A binder at this site has to satisfy two kinds of chemistry at once. The target, a DUF2703 domain-containing protein from Natrialbaceae, presents a strand whose backbone needs hydrogen-bond partners, and beside it a helix that mixes charged and hydrophobic side chains. The binder is a nanobody. All structures and binding outcomes here come from prediction rather than experiment.

Target sequence: MTPETDARAHPNVDVETMSPDAYRTRTLRVDFLFLDRNDCDRCSGTEDSLHRAIDRLAPLFDDLGVEIVVRNVRVETAADARRTRLASSPTIRIDGRDVQPAIDESPCNSCSDLCGGETGVDCRTWLFDGERHSRAPVALLVDALLRAAFSDRWERYGTRERDAETGDPYRLPENLRTFFEATERGQGGENETEPCC

Starting nanobody: QVQLVETGGGLVQAGGSLRLSCAASGNISGINAMGWYRQAPGKQRELVAAIKSSGVKIYADSVQGRFTISRDNAKNAVYLQMNSLTPEDTAVYFCNAKRTPSVIGSEDADYWGQGTQVTVSS

The predicted pose of the binder on its target:
């Protein structure tokens, strides 16, 4: 059984289309989606891992005619989350496909969780080599970038995440709903907070 | 120590264009990326665009397709071509330079210019 969504083989590759005369500059689009919040060490750590992975691969990709363009997508509102179909923060997509479509989360360790809890949110955890990581491992991201660059069938991995027009109806995850509701109450509601840490 | 000099801000009508320039001087070895952040009244400072020493370009979602970042390595300068400007692009634009994240905790974090005002009128 050979699922059409599995692009590890070359089922539709024509040898003549892979000739040097058929080369075109290819743009690999990397989206980094994150909730608009300050002081998220796990989110910034994953961003750092992404850029370390990109820096390691850039000379190779330049030789291959592969241009990398990164898009930073700040998610400020529930409407932004719906527009981008954000499932967990942070999210990394390559050509619209989540590098790890299975969602796993844990509480973010920060003083904000102690200072009121209403701005706290679960952050994405990353599964790699049989272990959970609070920050995406560089190796996970290098692997994803290499597969995206060398597979004409990258779209067979994960579901493309674009806008609501092309996918299943988006349902705001409970974790995100709680976060946005707490943010709105904090702006216009009660101001009692404990000293942080 | 790195010094960043910005030019090119100003007032422009909606639909118009501006080009920002930023030149770096001083101890520029080890700078991994240069680019622009912006801060509008009442909003947090946000990344607009950056170009890494590798040539990789990074854009905020809100400017993708309208703004183009480029670099002149001989002058250690980066440029931001801003097209199809709208009033929502009104902000102070800050040139920024970053060194690679250090495996040693003694590296400087970020360097900033003084900022240049961009105002887009309707």
């Amino acid at each position: 059984m050979t699922p059409e969504t599995d692009a590890r083989a070359h089922p539709n590759v024509d040898v003549e289309t892979m000739s040097p005369d058929a080369y075109r500059t290819r743009t690999l689009r990397v989206d980094f989606l994150f909730l608009d919040r300050n002081d998220c060490d796990r989110c910034s750590g994953t961003e750092d891992s992404l850029h370390r992975a990109i820096d390691r691969l850039a000379p190779l990709f330049d030789d291959l005619g592969v241009e990398i363009v990164v898009r930073n997508v700040r998610v400020e509102t529930a409407a932004d989350a719906r527009r981008t179909r954000l499932a967990s923060s942070p999210t990394i997509r390559i050509d619209g496909r989540d590098v790890q479509p299975a969602i796993d989360e844990s509480p973010c360790n920060s003083c904000s969780d102690l200072c009121g809890g209403e701005t706290g949110v679960d952050c994405r955890t990353w599964l790699f080599d049989g272990e959970r990581h609070s920050r995406a491992p560089v190796a996970l991201l290098v692997d994803a970038l290499l597969r995206a660059a060398f597979s004409d069938r990258w779209e067979r991995y994960g579901t493309r995440e674009r806008d609501a027009e092309t996918g299943d109806p988006y349902r705001l995850p409970e974790n995100l709903r709680t976060f946005f509701e707490a943010t709105e109450r904090g702006q216009g509601g009660e101001n009692e907070t404990e000293p942080c840490c | 120590q790195v010094q960043l000099v910005e030019t090119g801000g100003g007032l422009v009508q909606a639909g118009g264009s501006l080009r920002l320039s930023c030149a770096a001087s001083g101890n520029i070895s080890g700078i991994n990326a240069m680019g622009w952040y912006r801060q509008a009244p009442g909003k947090q400072r946000e990344l607009v665009a950056a170009i890494k020493s590798s040539g990789v370009k990074i854009y905020a979602d809100s400017v993708q397709g309208r703004f183009t970042i480029s670099r002149d390595n001989a002058k250690n300068a980066v440029y931001l071509q801003m097209n199809s400007l709208t009033p929502e692009d009104t902000a102070v634009y800050f040139c920024n330079a970053k060194r690679t994240p250090s495996v040693i905790g003694s590296e400087d974090a970020d360097y900033w210019g003084q900022g240049t005002q961009v105002t887009v009128s309707s």

Residues are numbered sequentially along each chain, without an antibody scheme. Initially, the binder's CDR2 pairs with the target strand, backbone to backbone: Lys57 bonds to target Val70, and Tyr59 to target Val70 and Asn72 while resting against Val69. Binder Val56 lies against target Ile54 and Ile68, and binder Ile58 against target His51 and Val70. Salt bridges flank this stretch, from binder Lys52 to target Asp55 and from framework Asp61 to target Arg71 and Arg83. Each mutant is compared with the parent sequence, the best design up to that point.

## Position 32

With aspartate in place of Asn32 in CDR1, computed binding goes down. The asparagine only grazes target Asp55, whereas the replacement sets a negative charge near that carboxylate. Repulsion is the likely cause, and the parent sequence stands.

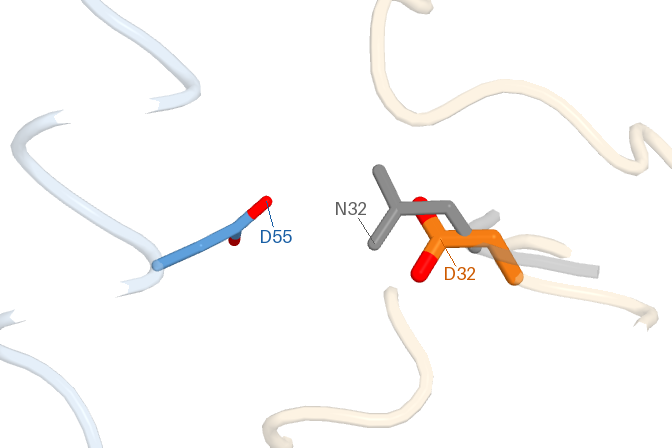
Aspartate (orange) in place of binder Asn32 (gray), with target Asp55 (blue). Only one of the repeated predictions is pictured each time, with dashes for its possible hydrogen bonds; the text goes by what most predictions agree on, which may be fewer bonds.

## Position 57

Threonine in place of Lys57 comes out far behind in the prediction. The lysine's backbone bonds to target Val70, but the mutant cannot be placed reliably on the target. Threonine has the same backbone groups, so that contact alone does not explain the loss.

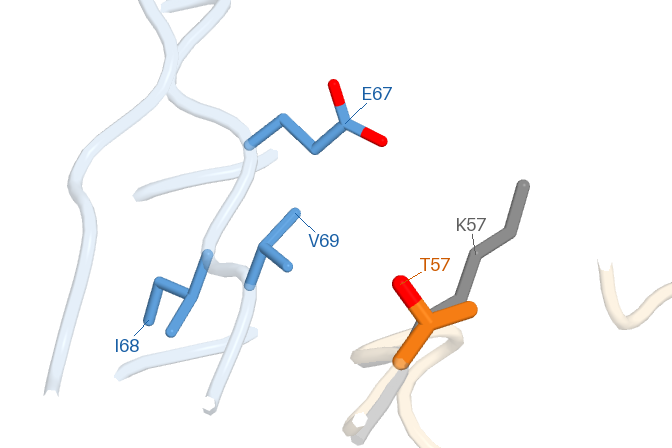
Threonine in place of binder Lys57, overlaid on the parent's pose, with target Glu67, Ile68 and Val69.

## Positions 54 and 57

Combining isoleucine in place of Ser54 with valine in place of Lys57 makes the modelled interface deteriorate sharply. Ile54 presses against target Asp55 and Ala58, which serine hardly reaches. Val57 keeps the backbone bond and adds contact with target Val69. The extra packing does not account for the result; crowding a carboxylate with hydrocarbon or removing lysine's charge might.

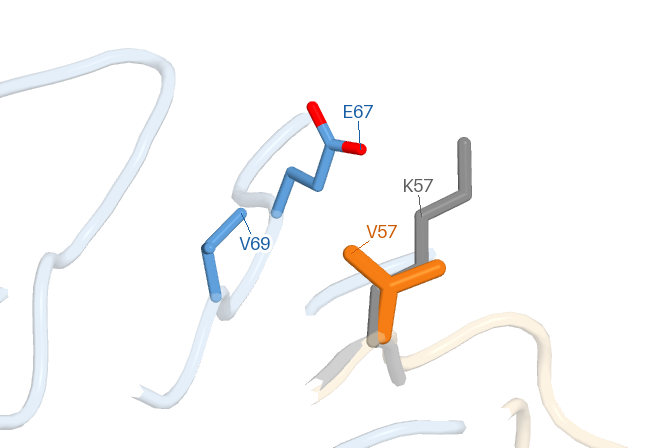
Valine in place of binder Lys57, with target Glu67 and Val69.

## Positions 57 and 101

Phenylalanine in place of Lys57, together with glutamine in place of Pro101, is expected to hurt. Phe57 retains the backbone bond and meets target Val69, while Gln101 in CDR3 brushes target His51 and Asp55, where proline has no lasting contact. Binder Ser54 gains a hydrogen bond to target Asp55, but binder Lys52 comes away from target His51. Neither replacement can be blamed separately.

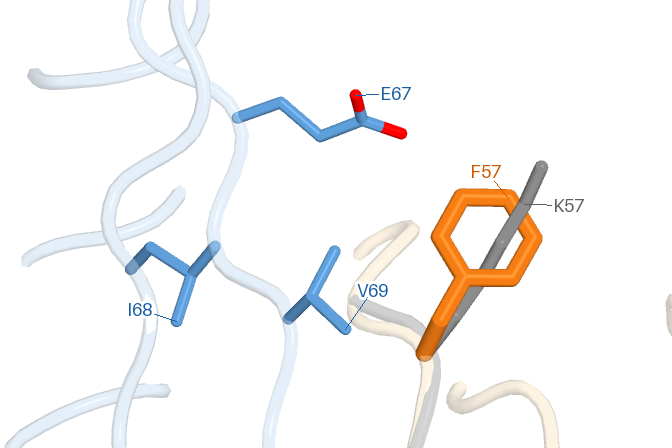
Phenylalanine in place of binder Lys57, with target Glu67, Ile68 and Val69.

## Positions 56 and 58

Computed binding drops steeply with aspartate in place of Val56 and arginine in place of Ile58. The original pair covers target Ile54, Ile68, Val70 and His51, and the mutant finds no dependable binding position. Burying charges on this largely hydrophobic patch would probably strip them of water with little in return.

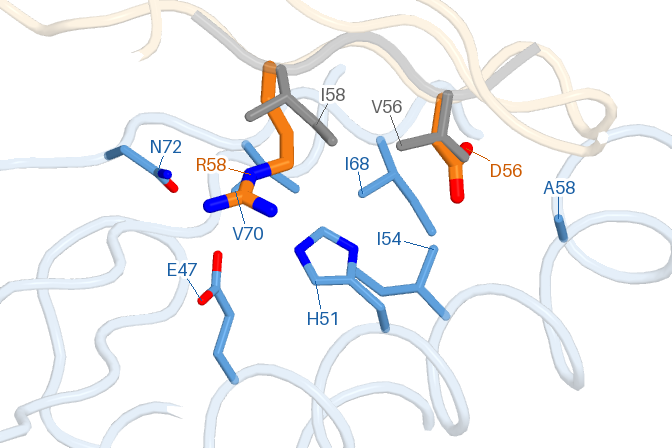
Aspartate and arginine in place of binder Val56 and Ile58, overlaid on the parent's pose, with target residues including His51, Ile54, Ile68 and Val70.

## Positions 52 and 102

A mutant with glutamine in place of Lys52 and glycine in place of Ser102 falls far behind in the prediction. Its placement is uncertain. In the parent sequence, Lys52 lies against target His51 and pairs with Asp55, while Ser102 merely skims target Arg52. Losing the salt bridge is a plausible cause, although glycine could also loosen CDR3.

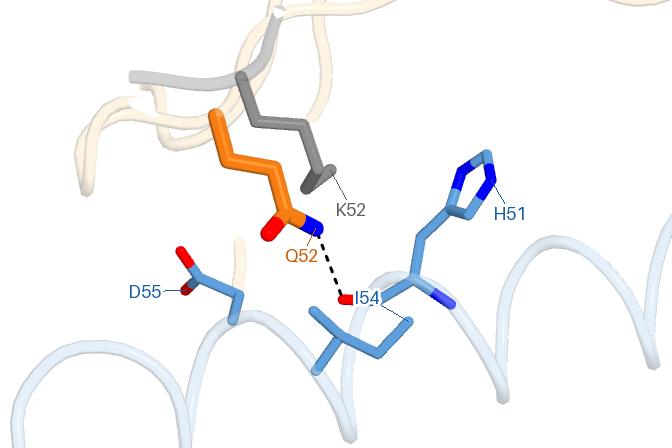
Glutamine in place of binder Lys52, with target His51, Ile54 and Asp55.

## Positions 54 and 59

With asparagine in place of Ser54 and leucine in place of Tyr59, the modelled interface deteriorates. Asn54 turns serine's faint contacts into a hydrogen bond to target Asp55 and packing against Ala58. Leu59 preserves both backbone bonds but gives up target Val69, and binder Lys52 loses its contact with target His51. Which change carries the cost is unresolved.

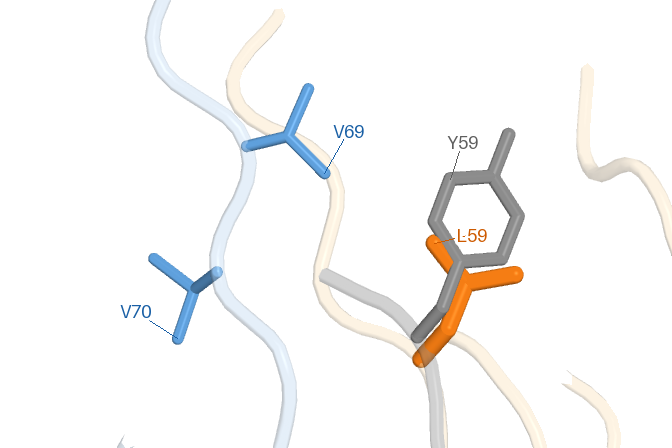
Leucine in place of binder Tyr59, with target Val69 and Val70.

## Positions 52 and 57

Tyrosine in place of Lys52 and isoleucine in place of Lys57 are together expected to hurt badly. No convincing complex emerges. Tyrosine cannot reproduce the salt bridge to target Asp55, and removing two positive charges may suit this acidic surface poorly.

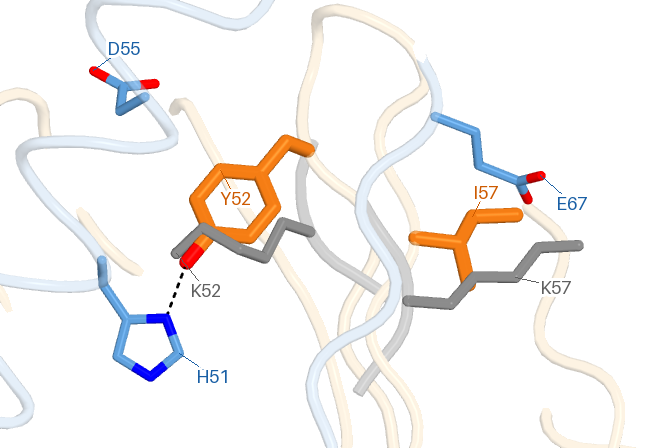
Tyrosine and isoleucine in place of binder Lys52 and Lys57, with target His51, Asp55 and Glu67.

## Position 56

Isoleucine in place of Val56 sends computed binding far down. Valine fits against target Ile54 and Ile68, yet one extra carbon leaves the mutant without a trustworthy pose. Both side chains are hydrophobic and branched, so the inference is a tight limit on size or shape.

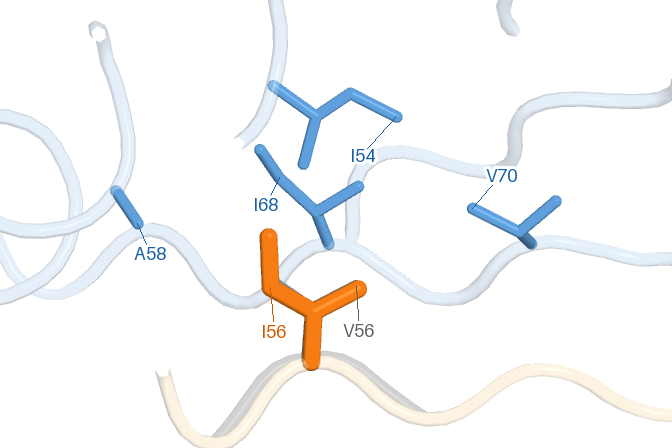
Isoleucine in place of binder Val56, with target Ile54, Ala58, Ile68 and Val70.

## Positions 57 and 59

Proline in place of Lys57, paired with arginine in place of Tyr59, comes out far behind in the prediction. Both original residues bond to the target strand, and the mutant has no well-defined docking position. Proline lacks an amide hydrogen and restricts the backbone, which could disrupt the pairing, though arginine may contribute too.

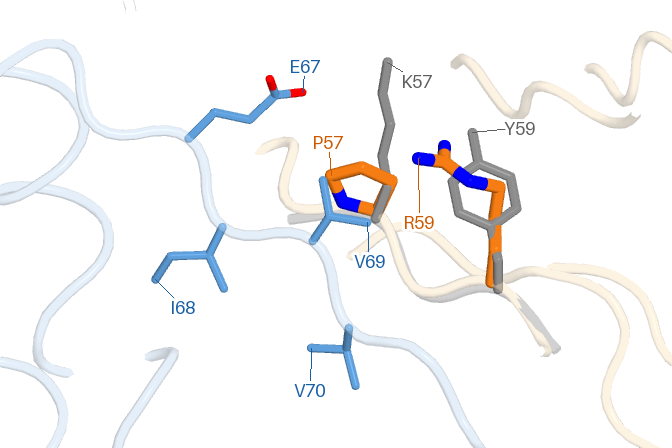
Proline and arginine in place of binder Lys57 and Tyr59, overlaid on the parent's pose, with target Glu67 through Val70.

## Positions 58 and 102

With valine in place of Ile58 and histidine in place of Ser102, computed binding goes up. Val58 stays against target Val70 but no longer reaches His51. Where serine scarcely meets target Arg52, His102 packs against Arg52 and Asp55 and hydrogen-bonds to the latter. A ring that is both broad and polar plausibly suits this charged helix, though its effect is not isolated. Both replacements enter the parent sequence.

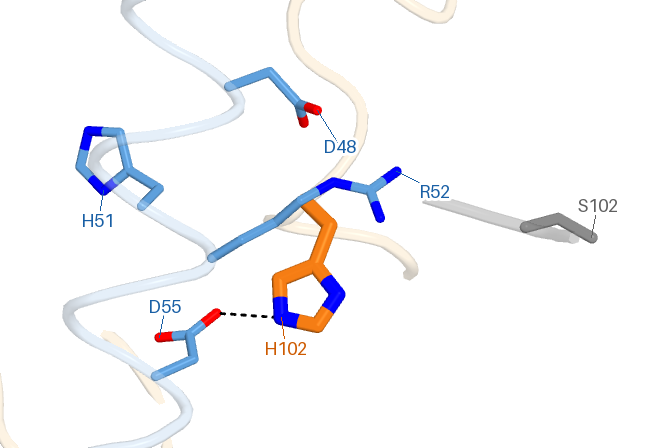
Histidine in place of binder Ser102, the previous binder overlaid on the new pose, with target Asp48, His51, Arg52 and Asp55.

## Positions 103 and 105

Asparagine in place of Val103, combined with serine in place of Gly105, comes out ahead in the prediction. Val103 makes a backbone hydrogen bond to target Asp48, which Asn103 only brushes. Ser105, however, hydrogen-bonds to target Glu47 and Asn72, where glycine has no consistent partner. The new hydroxyl may outweigh the lost bond, but the gain belongs to the pair, and both are carried forward.

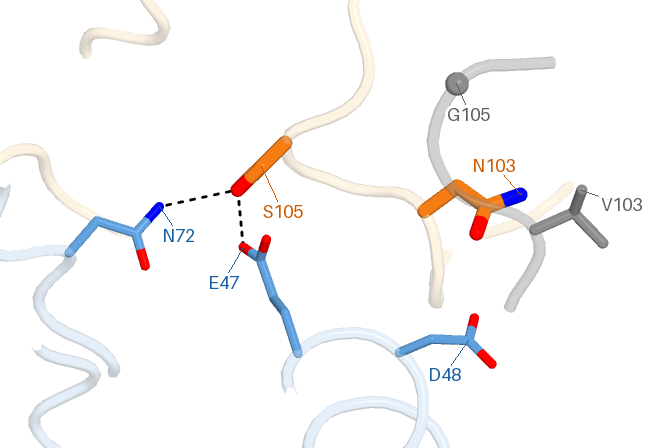
Asparagine and serine in place of binder Val103 and Gly105, the previous binder overlaid on the new pose, with target Glu47, Asp48 and Asn72.

## Position 54

Lysine in place of Ser54 is expected to hurt. Serine now makes only glancing contact with target Ala58, while lysine bonds to the backbone of target Asp55 and lies along Ala58 and Pro59. These added contacts leave the decline unexplained, and serine stays.

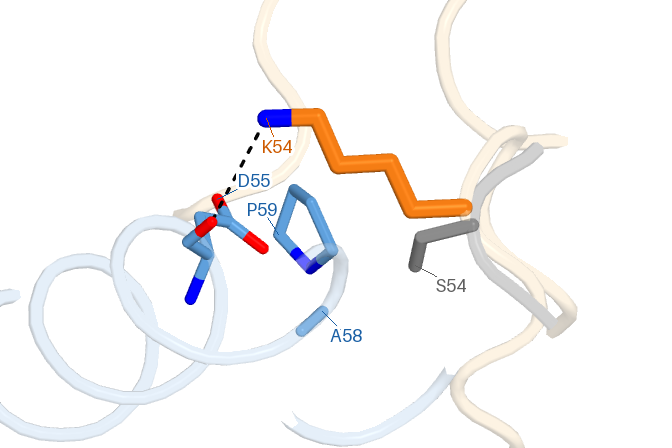
Lysine in place of binder Ser54, with target Asp55, Ala58 and Pro59.

## Positions 57 and 101 revisited

Given phenylalanine in place of Lys57 and methionine in place of Pro101, the modelled interface deteriorates severely. In the current parent sequence, Lys57 forms a salt bridge with target Glu67 and backbone bonds with Ile68 and Val70; phenylalanine keeps only the Val70 bond. Met101 trades proline's slight contact with target Asp55 for packing against His51, and binder Glu46 gains a salt bridge to target Arg74. Meanwhile, binder Lys52, Tyr59 and His102 lose packing against target Asp55, Val69 and Arg52, respectively. The missing lysine is the likelier cause, since every mutant lacking it fares worse.

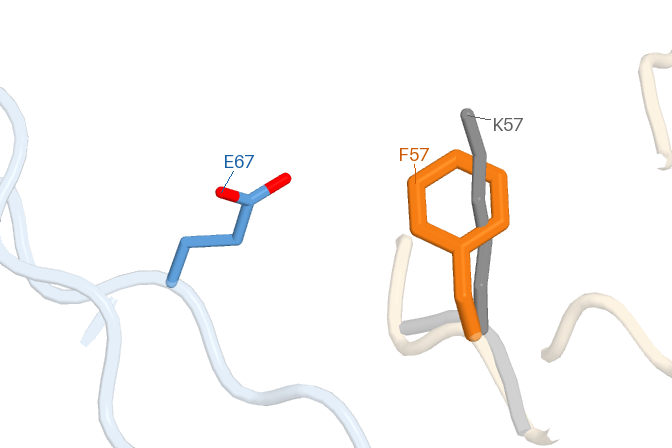
Phenylalanine in place of binder Lys57, the parent overlaid on the new pose, with target Glu67.

## Position 104

With phenylalanine in place of Ile104, the modelled interface improves. Both residues contact target His51, but Phe104 adds a backbone hydrogen bond to target Glu47, and its flat ring may fit the histidine better. Binder Leu47 and Lys52 also gain packing against target Asn72 and His51, respectively.

There are apparent costs. Binder Gln44 and Ser105 lose their respective hydrogen bonds to target Asn38 and Asn72, binder Lys52 loses packing against target Asp55, and binder Glu46 approaches the like-charged target Glu76. The replacement joins the parent sequence.

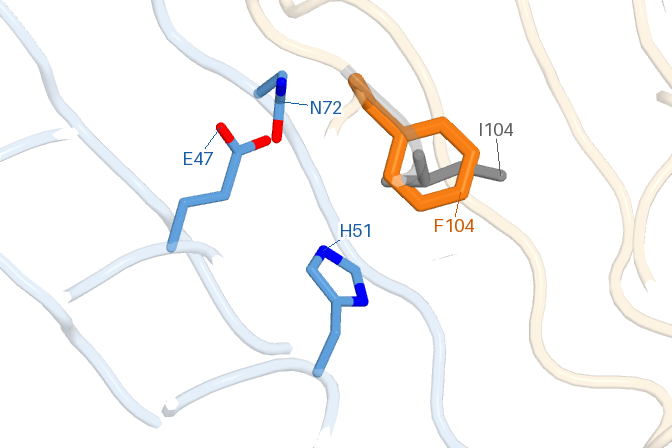
Phenylalanine in place of binder Ile104, the previous binder overlaid on the new pose, with target Glu47, His51 and Asn72.

## Position 59

Glutamine in place of Tyr59 leaves computed binding essentially unchanged. The backbone bonds to target Val70 and Asn72 persist, while packing against Val69 disappears, as does the salt bridge from binder Lys57 to target Glu67. Position 59 therefore seems to work mainly through its backbone, and that salt bridge is unlikely to be the whole value of Lys57. The parent sequence keeps tyrosine.

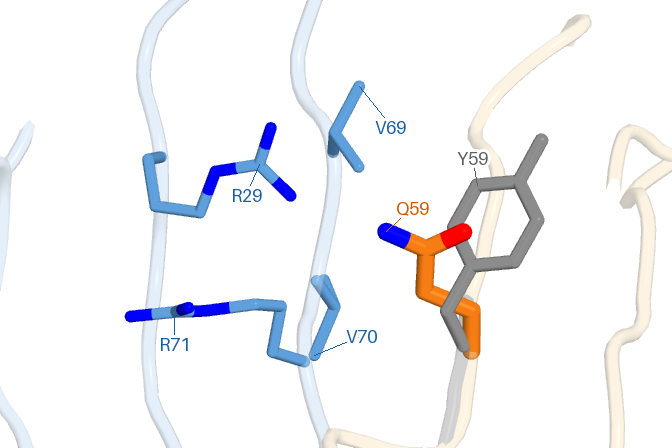
Glutamine in place of binder Tyr59, with target Arg29, Val69, Val70 and Arg71.

## What the target asks of a binder

The best design carries valine in place of Ile58, histidine in place of Ser102, asparagine in place of Val103, phenylalanine in place of Ile104 and serine in place of Gly105. It comes out far ahead of the starting nanobody in the prediction, with a confidently modelled interface.

Final sequence: QVQLVETGGGLVQAGGSLRLSCAASGNISGINAMGWYRQAPGKQRELVAAIKSSGVKVYADSVQGRFTISRDNAKNAVYLQMNSLTPEDTAVYFCNAKRTPHNFSSEDADYWGQGTQVTVSS

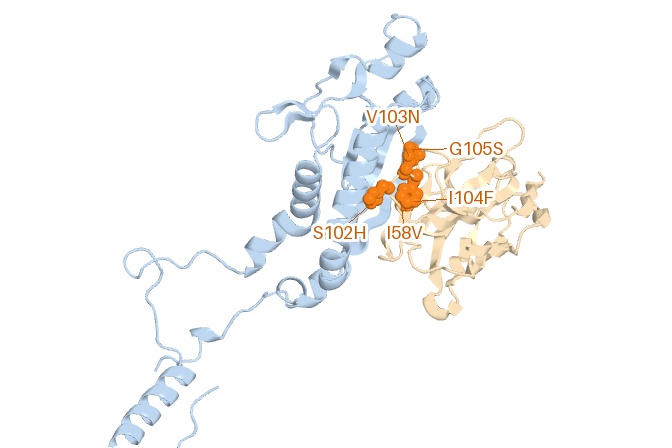
The whole final complex, with the target pale blue, the binder pale orange and side chains that differ from the start as orange spheres.

The predictions favor a binder that pairs with the target strand through the backbones of residues 57, 59 and 61, with complementary charges around it: Lys52 for target Asp55, Lys57 for target Glu67, and Asp61, which is never varied, for target Arg71 and Arg83. Compact hydrophobic side chains suit positions 56 and 58, with valine specifically at 56. Serine is preferred at 54, while 59 accepts tyrosine or glutamine.

In CDR3, they favor an aromatic residue at 104 against target His51, flanked by hydrogen-bonding side chains for the acidic helix: His102 for target Asp48 and Asp55, and Ser105 for target Glu47. The evidence for those two comes from paired replacements.

The predictions argue against an acid at binder position 32, lysine at 54, enlarging Val56 and replacing Lys57. On the weaker evidence of double mutants, they also disfavor charges at 56 and 58 and the removal of Lys52. Added contact alone is a poor guide, and the predicted gains here come from designs that preserve the strand pairing while fitting CDR3 to the helix.